# Fitting a minibinder to a Liquorilactobacillus esterase

The target is an esterase from Liquorilactobacillus: MLAHIDFYSNCLMMKTGINVLLPDEPHETLTVLVLLHGLGDDENSWIRQTSLERYVNQESLAIIMPRAERSYYQNGLAGQKYFDYICTELLVKCRTWFSLSEDLDHTFIGGLSMGGFGAAKAALLHPEIYKSAFLMSAALDLPRRWEQDKKREMWYKTLFGSLKELKNSENDLFNLITDSKTNVKKPYIWQLCGRDDPFYQENCDFNELLEENGYRNVFLKVEGNHSWEVWDKAVIIVIAEIRKLLFEAQ

The starting binder has 88 residues: MKRPRLTAEEFAAVYTPEERERLKPGVIDSSNGEIILQLPDIKESDREALEALGRRYLERLRAKYPDERFEAVKVTRLPGGLVRFELV

Predicted starting complex, target first:
């Protein structure tokens, strides 16, 4: 079943849309994957650009795909709280409408590019909400991305204020990994990136830093670039990895 | 942490010449010692060949790491012509 839901979000102070893939006849409470889109995409992109609906056909899994525009999944300076939305309100709303698990061992987040950033940030800051993060070609080094993309300077300023503020914030994910004050649980971080992807090196560096800081981690290196052909294959592997993790938790 | 695994070149040597020509495998390398093959022409009749490939993978892995303990290789078919080989 594919459900498209338009509703008012208190975190966003506006109407927004989501897509939810789930079994037609659920037998039990469903495992949850929040699946985030990239920059320039929307809540329909995973459905339109992949065969995801076919891949989950036999799974006891709900996949929640929210609209996040160009927010980088952050709490915006104008008051649209996209980070609070994906970490709390979105799950609360979907758990009200559908029979979804509230157990940490059954709650996952993933995403591509900008959505990979959002997934990584959510799991690192809220290991009590998200058991694991699945990062596909993730945009992990935002300070570096800003320094290399001066054509988008004003857009970065509207998101983060200044490069100095970004480097001193929770949006510098490399600092979150090394910060001994965060801590009690470390999420499982799964990564996949194409060898020709512009983000390949920052994914390598992030994985190395996770390993050095005692995270359970995996990195899959694939042939390809920053493309839906890569992410269509990646999401098949994500679903298989979730099944493996659910078996481990029994 | 570095886990016991074959390199992509070492894994390529696990194929018979007939398997390499017929299956035309792509390799997705994993840091946890899993191997994922992209086999676009995979058929149900290839099941025995894939399990034989898994046994040869295990044999080569045992030869490379004689002091390590490897119980089995689990072979799982995934959608999209993907096949996962995992150490158990």
């Amino acid at each position: 079943m594919l459900a498209h839901i338009d509703f008012y979000s208190n975190c966003l102070m506006m109407k927004t849309g989501i897509n939810v893939l789930l079994p037609d006849e659920p037998h039990e409470t469903l495992t949850v994957l929040v699946l985030l889109h990239g920059l320039g995409d929307d809540e329909n992109s995973w459905i339109r650009q992949t065969s995801l609906e076919r891949y989950v056909n036999q799974e006891s899994l709900a996949i929640i795909m929210p609209r996040a525009e160009r927010s980088y999944y952050q709490n915006g300076l104008a008051g649209q709280k996209y980070f609070d939305y994906i970490c709390t309100e979105l799950l609360v709303k979907c758990r009200t409408w559908f029979s979804l698990s509230e157990d940490l061992d059954h709650t996952f987040i993933g995403g591509l590019s900008m959505g990979g950033f959002g997934a990584a940030k959510a799991a690192l800051l809220h290991p009590e909400i998200y058991k694991s993060a699945f990062l596909m070609s993730a945009a992990l080094d935002l300070p570096r991305r800003w320094e290399q993309d001066k054509k988008r300077e004003m857009w970065y300023k509207t998101l983060f204020g200044s490069l100095k503020e970004l480097k001193n914030s929770e949006n510098d994910l490399f600092n979150l990994i090394t910060d001994s004050k965060t801590n009690v649980k470390k999420p499982y971080i799964w990564q996949l990136c194409g060898r020709d992807d512009p983000f390949y090196q920052e994914n390598c560096d992030f994985n190395e830093l996770l390993e050095e800081n005692g995270y359970r981690n995996v990195f899959l290196k694939v042939e390809g670039n920053h493309s839906w052909e890569v992410w269509d294959k990646a999401v098949i592997i994500v679903i298989a990895e979730i099944r493996k993790l659910l078996f481990e938790a029994q | 942490m570095k886990r016991p695994r074959l390199t992509a070149e070492e894994f390529a040597a696990v194929y018979t010449p007939e398997e390499r020509e017929r299956l035309k495998p792509g390799v997705i390398d994993s840091s946890n010692g899993e191997i994922i093959l992209q086999l676009p022409d995979i058929k149900e009749s290839d099941r025995e060949a894939l399990e034989a490939l898994g046994r040869r993978y295990l044999e080569r892995l045992r030869a490379k790491y004689p002091d390590e303990r490897f119980e089995a290789v689990k072979v799982t078919r995934l959608p999209g012509g993907l096949v996962r080989f995992e150490l158990v």

The site combines a target strand, Asn217 to Val222, with helices bearing nonpolar Ile236, Ile237 and Ala240 among charged Lys233, Glu241, Arg243 and Lys244. Every complex here is modelled, and every binding outcome is a prediction rather than a measurement. Each mutant is made from, and compared with, the working design, meaning the best so far.

## The target strand and its neighbouring helices

Problem: Binder Ser30 rests on target Leu220, and binder Leu78 on Ala240. Is the mutant with Ser30→Ala and Leu78→His predicted to bind tighter or looser than the start?

Solution: Tighter, and it becomes the working design. Both contacts persist, and His78 adds a hydrogen bond to target Arg243. Among other shifts, binder Arg3 gains a hydrogen bond to Asn217, while binder Asp29 loses its backbone bond to Lys221. Alanine may suit the nonpolar leucine and histidine the polar arginine, but their contributions cannot be separated.

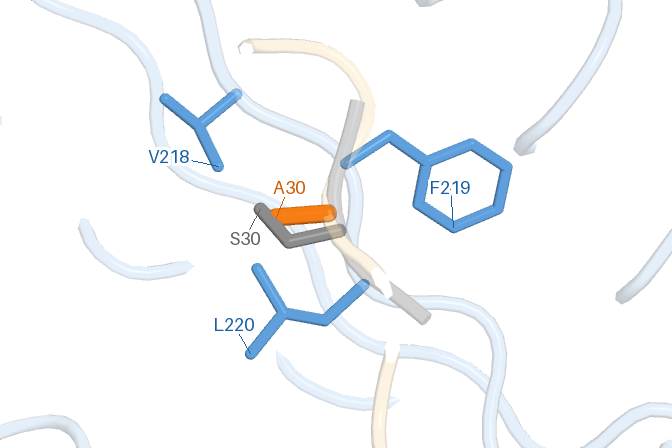
Ser30→Ala beside Val218, Phe219 and Leu220, with the old side chain grey, the new one orange and target residues blue. The close-ups each come from a single predicted structure, whose polar contacts are dashed; the description keeps to bonds found in a majority of the models.

Problem: Binder Asp29 only grazes target Arg195 and Phe219 to Lys221. Is Asp29→Glu predicted to be an improvement?

Solution: No, a step backward. The longer side chain forms a salt bridge with Arg195, but binder Arg3 loses its bond to Asn217, perhaps a poor trade.

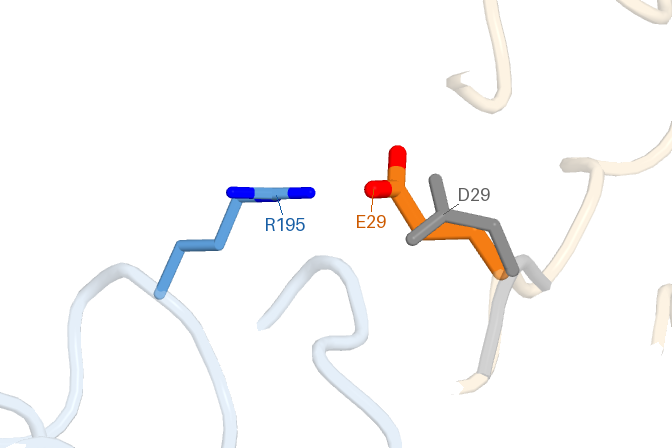
Asp29→Glu beside target Arg195.

Problem: Binder Ser31 lies against target Phe219 and hydrogen-bonds to its backbone through both backbone and hydroxyl. How is predicted binding affected by Ser31→Val?

Solution: Very negatively, with no reliable bound arrangement. Valine lacks the hydroxyl, and its branching may crowd the paired backbones.

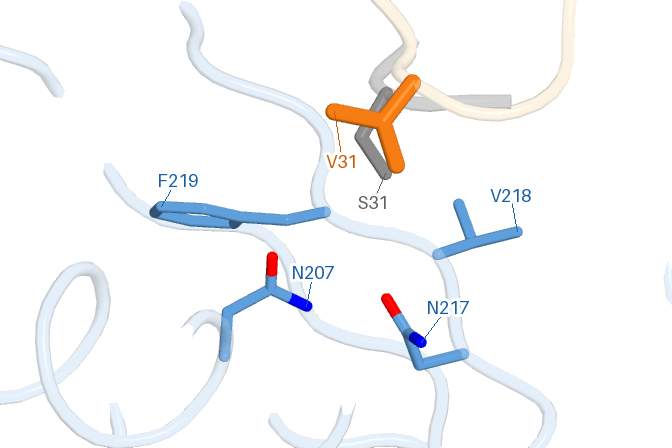
Ser31→Val beside target Asn207, Asn217, Val218 and Phe219.

Problem: Binder Ala30 touches target Leu220, and binder Pro79 touches Arg243. After Ala30→Ile and Pro79→Arg, is binding expected to be more or less avid?

Solution: Far less avid, it seems, and the binder cannot be placed with confidence. Isoleucine may be too bulky, or the new arginine may repel Arg243.

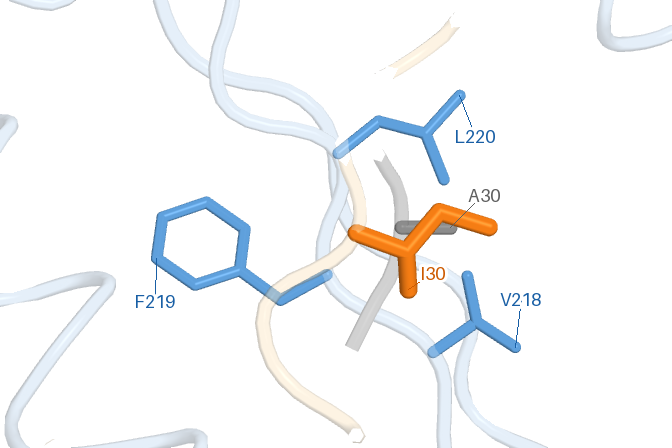
Ala30→Ile beside target Val218, Phe219 and Leu220.

Problem: Ala30→Leu enlarges the same Leu220 contact, while Glu86→Asn replaces a binder residue that leans on target Lys244 in a salt bridge. Which word fits the predicted binding, stronger or weaker?

Solution: Weaker, by far. No convincing complex emerges. Crowding, the missing charge or both could be responsible.

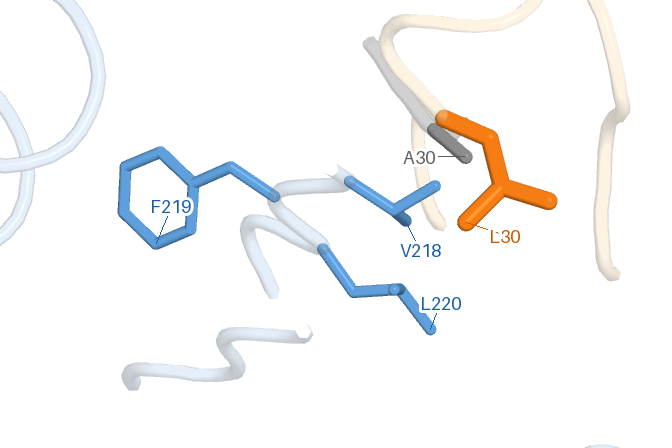
Ala30→Leu beside target Val218, Phe219 and Leu220.

## The helical face and its borders

Problem: Binder Glu34 pairs with target Lys244 but sits near the like-charged Glu241. Does Glu34→Ile favour or disfavour modelled binding?

Solution: It strongly disfavours it, leaving no dependable pose. The salt bridge probably outweighs the repulsion, and isoleucine offers nothing to either charge.

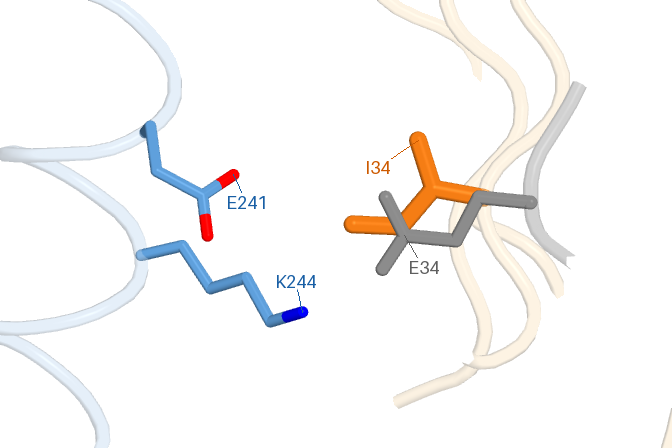
Glu34→Ile beside target Glu241 and Lys244.

Problem: Gly80, in a binder loop, has no lasting target contact. Is the Gly80→His mutant predicted to bind tighter or looser?

Solution: Tighter, and the replacement is carried forward. His80 settles against target Tyr55 and Ile236 and hydrogen-bonds to the Tyr55 backbone, while binder Gln38 gains contact with Ile237. The ring seems to fill space that glycine leaves empty.

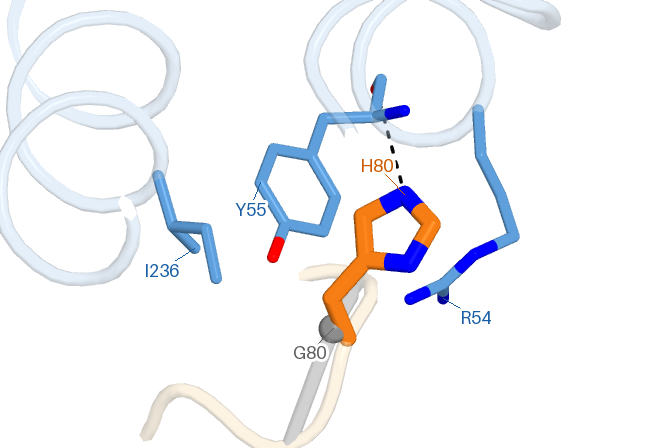
Gly80→His beside target Arg54, Tyr55 and Ile236.

Problem: Binder His78 touches target Ala240 and hydrogen-bonds to Arg243, and binder Glu86 pairs with Lys244. Are His78→Met and Glu86→Ile together a predicted improvement?

Solution: No, a step backward. Met78 touches Ala240 and Arg243 without the hydrogen bond, and Ile86 makes no stable contact. Losing either polar link could explain the decline.

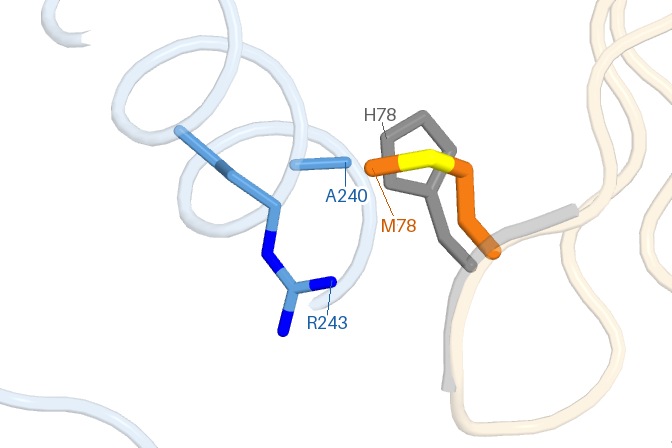
His78→Met beside target Ala240 and Arg243.

Problem: Binder Arg3 forms a salt bridge with target Glu211 and hydrogen-bonds to Asn217. Binder Gln38 bonds to the Lys233 backbone and touches Ile237. How do Arg3→Ala and Gln38→Trp affect predicted binding?

Solution: Negatively. Ala3 loses its hold, Trp38 lies on Lys233 and Ile236 without the hydrogen bond, and binder Ile36 parts from Leu220 and Ile237. Added bulk apparently cannot make up for these losses.

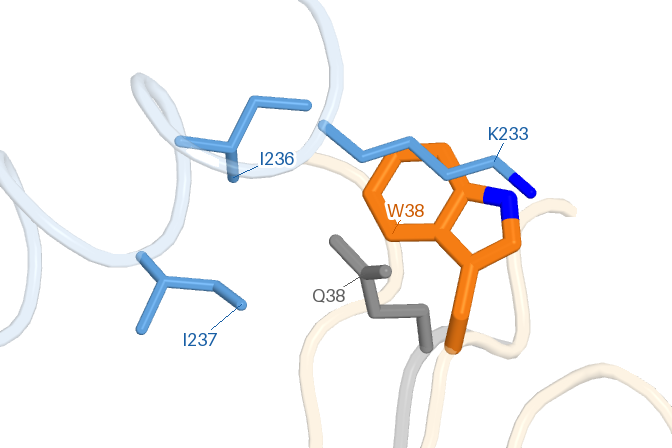
Gln38→Trp beside target Lys233, Ile236 and Ile237.

Problem: Binder Ala30 still sits against target Leu220. After Ala30→Trp alone, is binding expected to be more or less avid?

Solution: Much less avid, with no trustworthy placement. Together with the isoleucine and leucine mutants, this single replacement suggests there is room only for a small side chain.

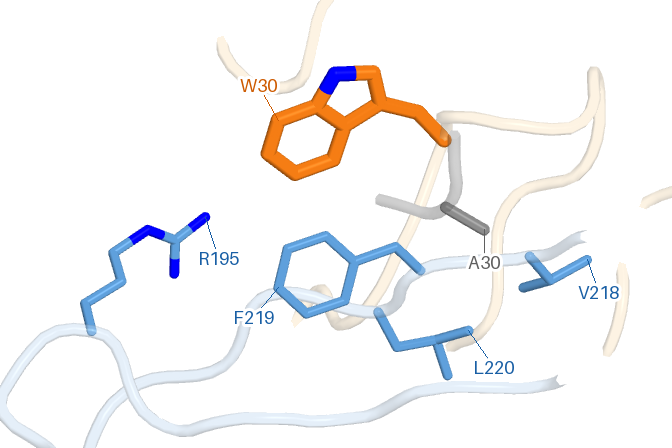
Ala30→Trp beside target Arg195, Val218, Phe219 and Leu220.

Problem: Binder Arg84 pairs with target Glu241 near the like-charged Lys244, while Tyr57, in a binder helix, has no regular target contact. With Tyr57→Ile and Arg84→Leu, is predicted binding stronger or weaker?

Solution: Much weaker, and the pose is uncertain. Losing the salt bridge is a plausible cause, though replacing Tyr57 might also disturb the binder's fold.

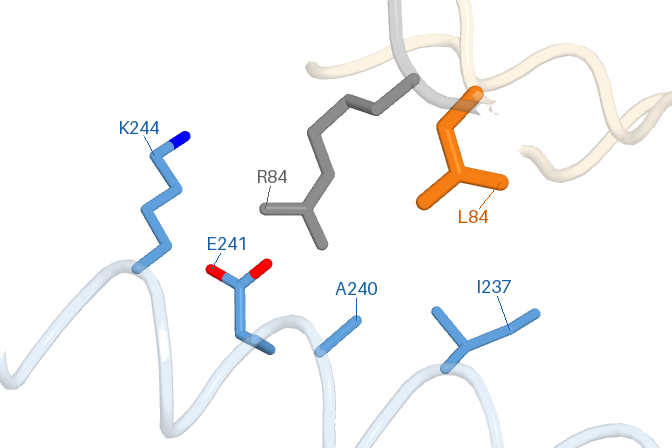
Arg84→Leu, laid onto the earlier design's pose, beside target Ile237, Ala240, Glu241 and Lys244.

Problem: Binder His80 engages target Tyr55 and Ile236, and binder Glu86 pairs with Lys244. Do His80→Trp and Glu86→Tyr favour or disfavour modelled binding?

Solution: They heavily disfavour it. The binder docks differently, with Trp80 against target Leu192, Val222, Val230, Lys233, Ala234 and Ile237 and bonded to the Glu223 backbone. Tyr86 touches Lys244 but has no charge to pair with it. Either replacement might upset the original fit.

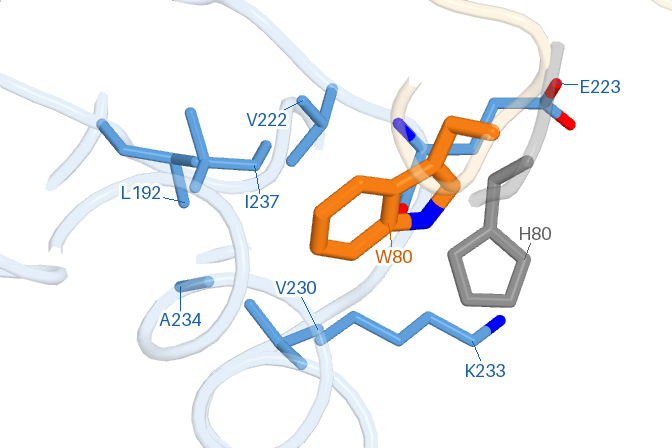
His80→Trp, with the old binder laid onto the mutant's pose, near target Val222, Glu223, Lys233 and Ile237.

Problem: On one binder strand, Glu34 pairs with target Lys244, and Ile36 touches target Leu220 and Ile237. Is the mutant with Glu34→Ile and Ile36→Leu predicted to bind tighter or looser?

Solution: Far looser. Leu36 keeps both partners, but Ile34 only brushes Lys244, and binder Arg3 lets go of Glu211 and Asn217. Glu34→Ile is the likely cause, given its effect alone.

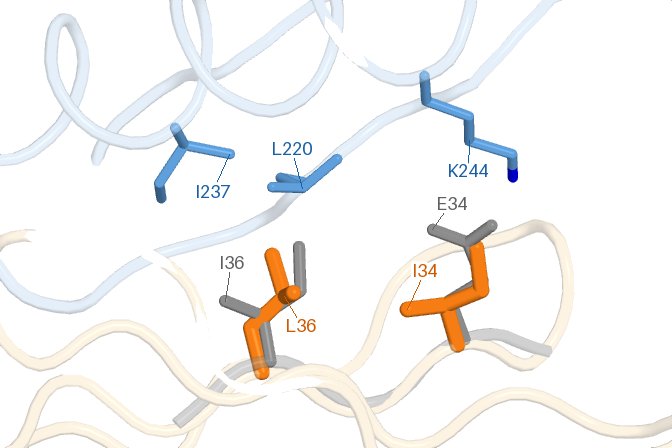
Ile36→Leu and Glu34→Ile beside target Leu220, Ile237 and Lys244.

## Polar contacts and the scaffold behind them

Problem: Binder Arg3 holds target Glu211 and Asn217, and binder Glu86 holds Lys244. Are Arg3→Thr and Glu86→Tyr a predicted improvement?

Solution: No, a step backward. Neither new residue keeps a target contact, so the missing charge pairs are a likely reason, in unknown shares.

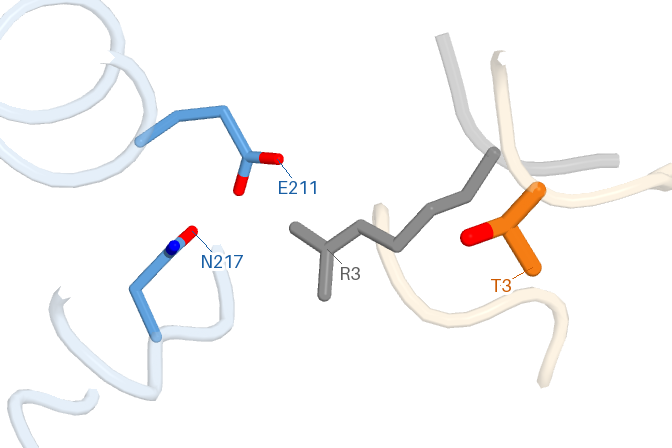
Arg3→Thr beside target Glu211 and Asn217.

Problem: Pro25, in a binder helix, makes no sustained contact with the target. How does Pro25→Lys affect predicted binding?

Solution: It doesn't, really, and the working design keeps proline. Lysine finds no partner either, which probably explains the indifference.

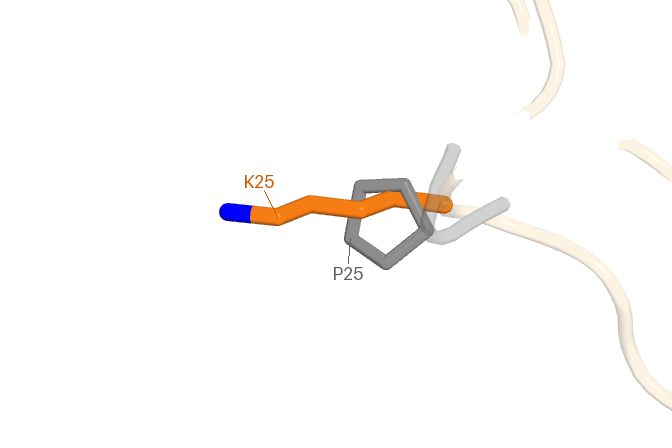
Pro25→Lys, with no target residue close enough to draw.

Problem: Binder Arg84 forms its salt bridge with target Glu241. After Arg84→Gly, is binding expected to be more or less avid?

Solution: Less avid, it seems. Glycine makes no contact, and binder Arg3 also loses Glu211 and Asn217. The salt bridge appears useful, though glycine may additionally loosen the binder's strand.

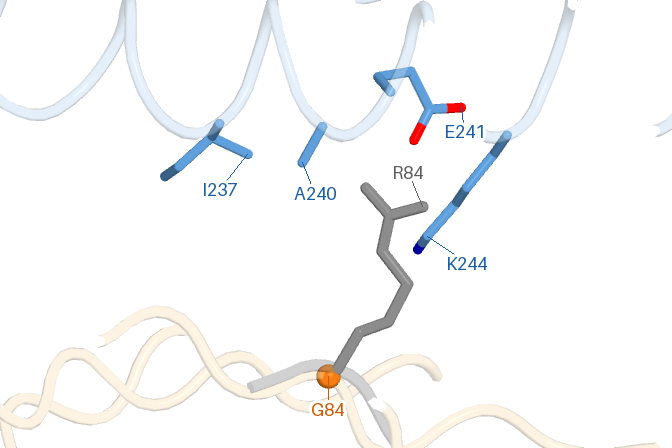
Arg84→Gly beside target Ile237, Ala240, Glu241 and Lys244.

Problem: Binder Tyr15, in a loop, and Leu87, in a strand, both lack stable target contacts. With Tyr15→Met and Leu87→Pro, is predicted binding stronger or weaker?

Solution: Stronger, and both join the working design. Neither new residue engages the target. Binder Gln38 gains packing against Lys233, and binder Ile36 loses Leu220, but these shifts do not explain the gain.

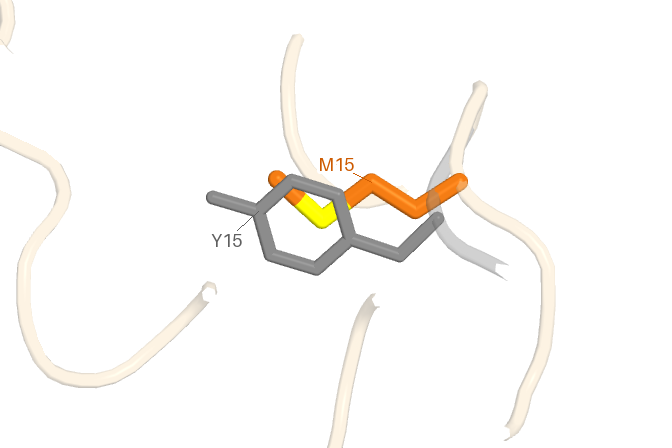
Tyr15→Met, with no target residue close enough to draw.

Problem: Binder Asp29 skims target Phe219 to Lys221, while binder Ser31 bonds to the Phe219 backbone. Do Asp29→Ser and Ser31→Asp favour or disfavour modelled binding?

Solution: They disfavour it. Ser29 makes no lasting contact. Asp31 touches Val218 and Phe219 and keeps a side-chain hydrogen bond, but the backbone pairing disappears, as do binder Arg3's links. Aspartate may fit this strand edge less neatly than serine.

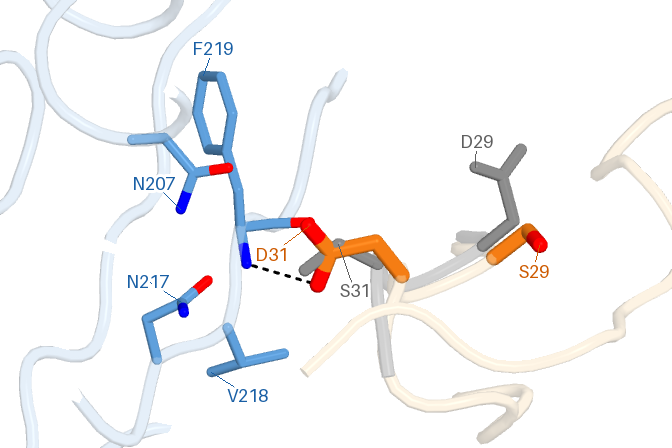
Ser31→Asp and Asp29→Ser beside target Asn207, Asn217, Val218 and Phe219.

## The whole interface

The best design carries Tyr15→Met, Ser30→Ala, Leu78→His, Gly80→His and Leu87→Pro. Its interface is confidently modelled, and it is predicted to bind far better than the start.

Its sequence is: MKRPRLTAEEFAAVMTPEERERLKPGVIDASNGEIILQLPDIKESDREALEALGRRYLERLRAKYPDERFEAVKVTRHPHGLVRFEPV

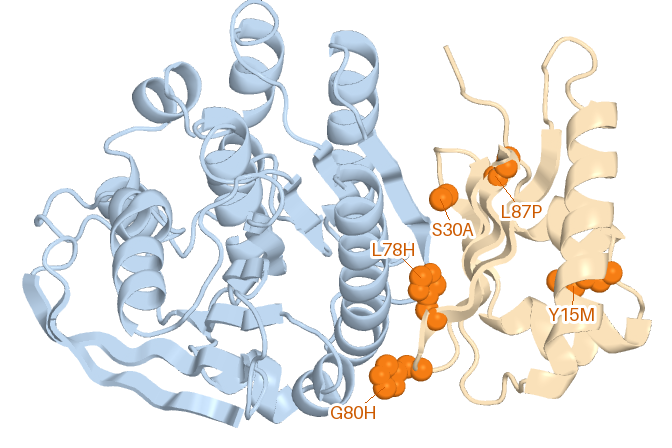
The final complex, with the target pale blue, the binder pale orange and side chains that differ from the start as orange spheres.

Along the target strand, the predictions favour small binder residues: alanine at 30 against Leu220, and serine at 31 bonding to the Phe219 backbone. Binder Ile28, Ile36 and Leu82 supply nonpolar packing across target Leu220, Val222 and Ile237, with binder Gln38 bonding to the Lys233 backbone. On the helices, the predictions favour histidine at 80 against Tyr55 and Ile236 and, less certainly, at 78 against Ala240, although neither keeps its hydrogen bond in the final model.

Around this packing they favour complementary charges: binder Arg3 for target Glu211, Arg84 for target Glu241, and Glu34 and Glu86 for target Lys244. The evidence is cleanest for Glu34 and Arg84, each replaced alone. By these predictions, a binder should avoid bulk at 30, substitutes for Ser31 that disturb its backbone bonds, and neutral side chains in place of the salt bridges.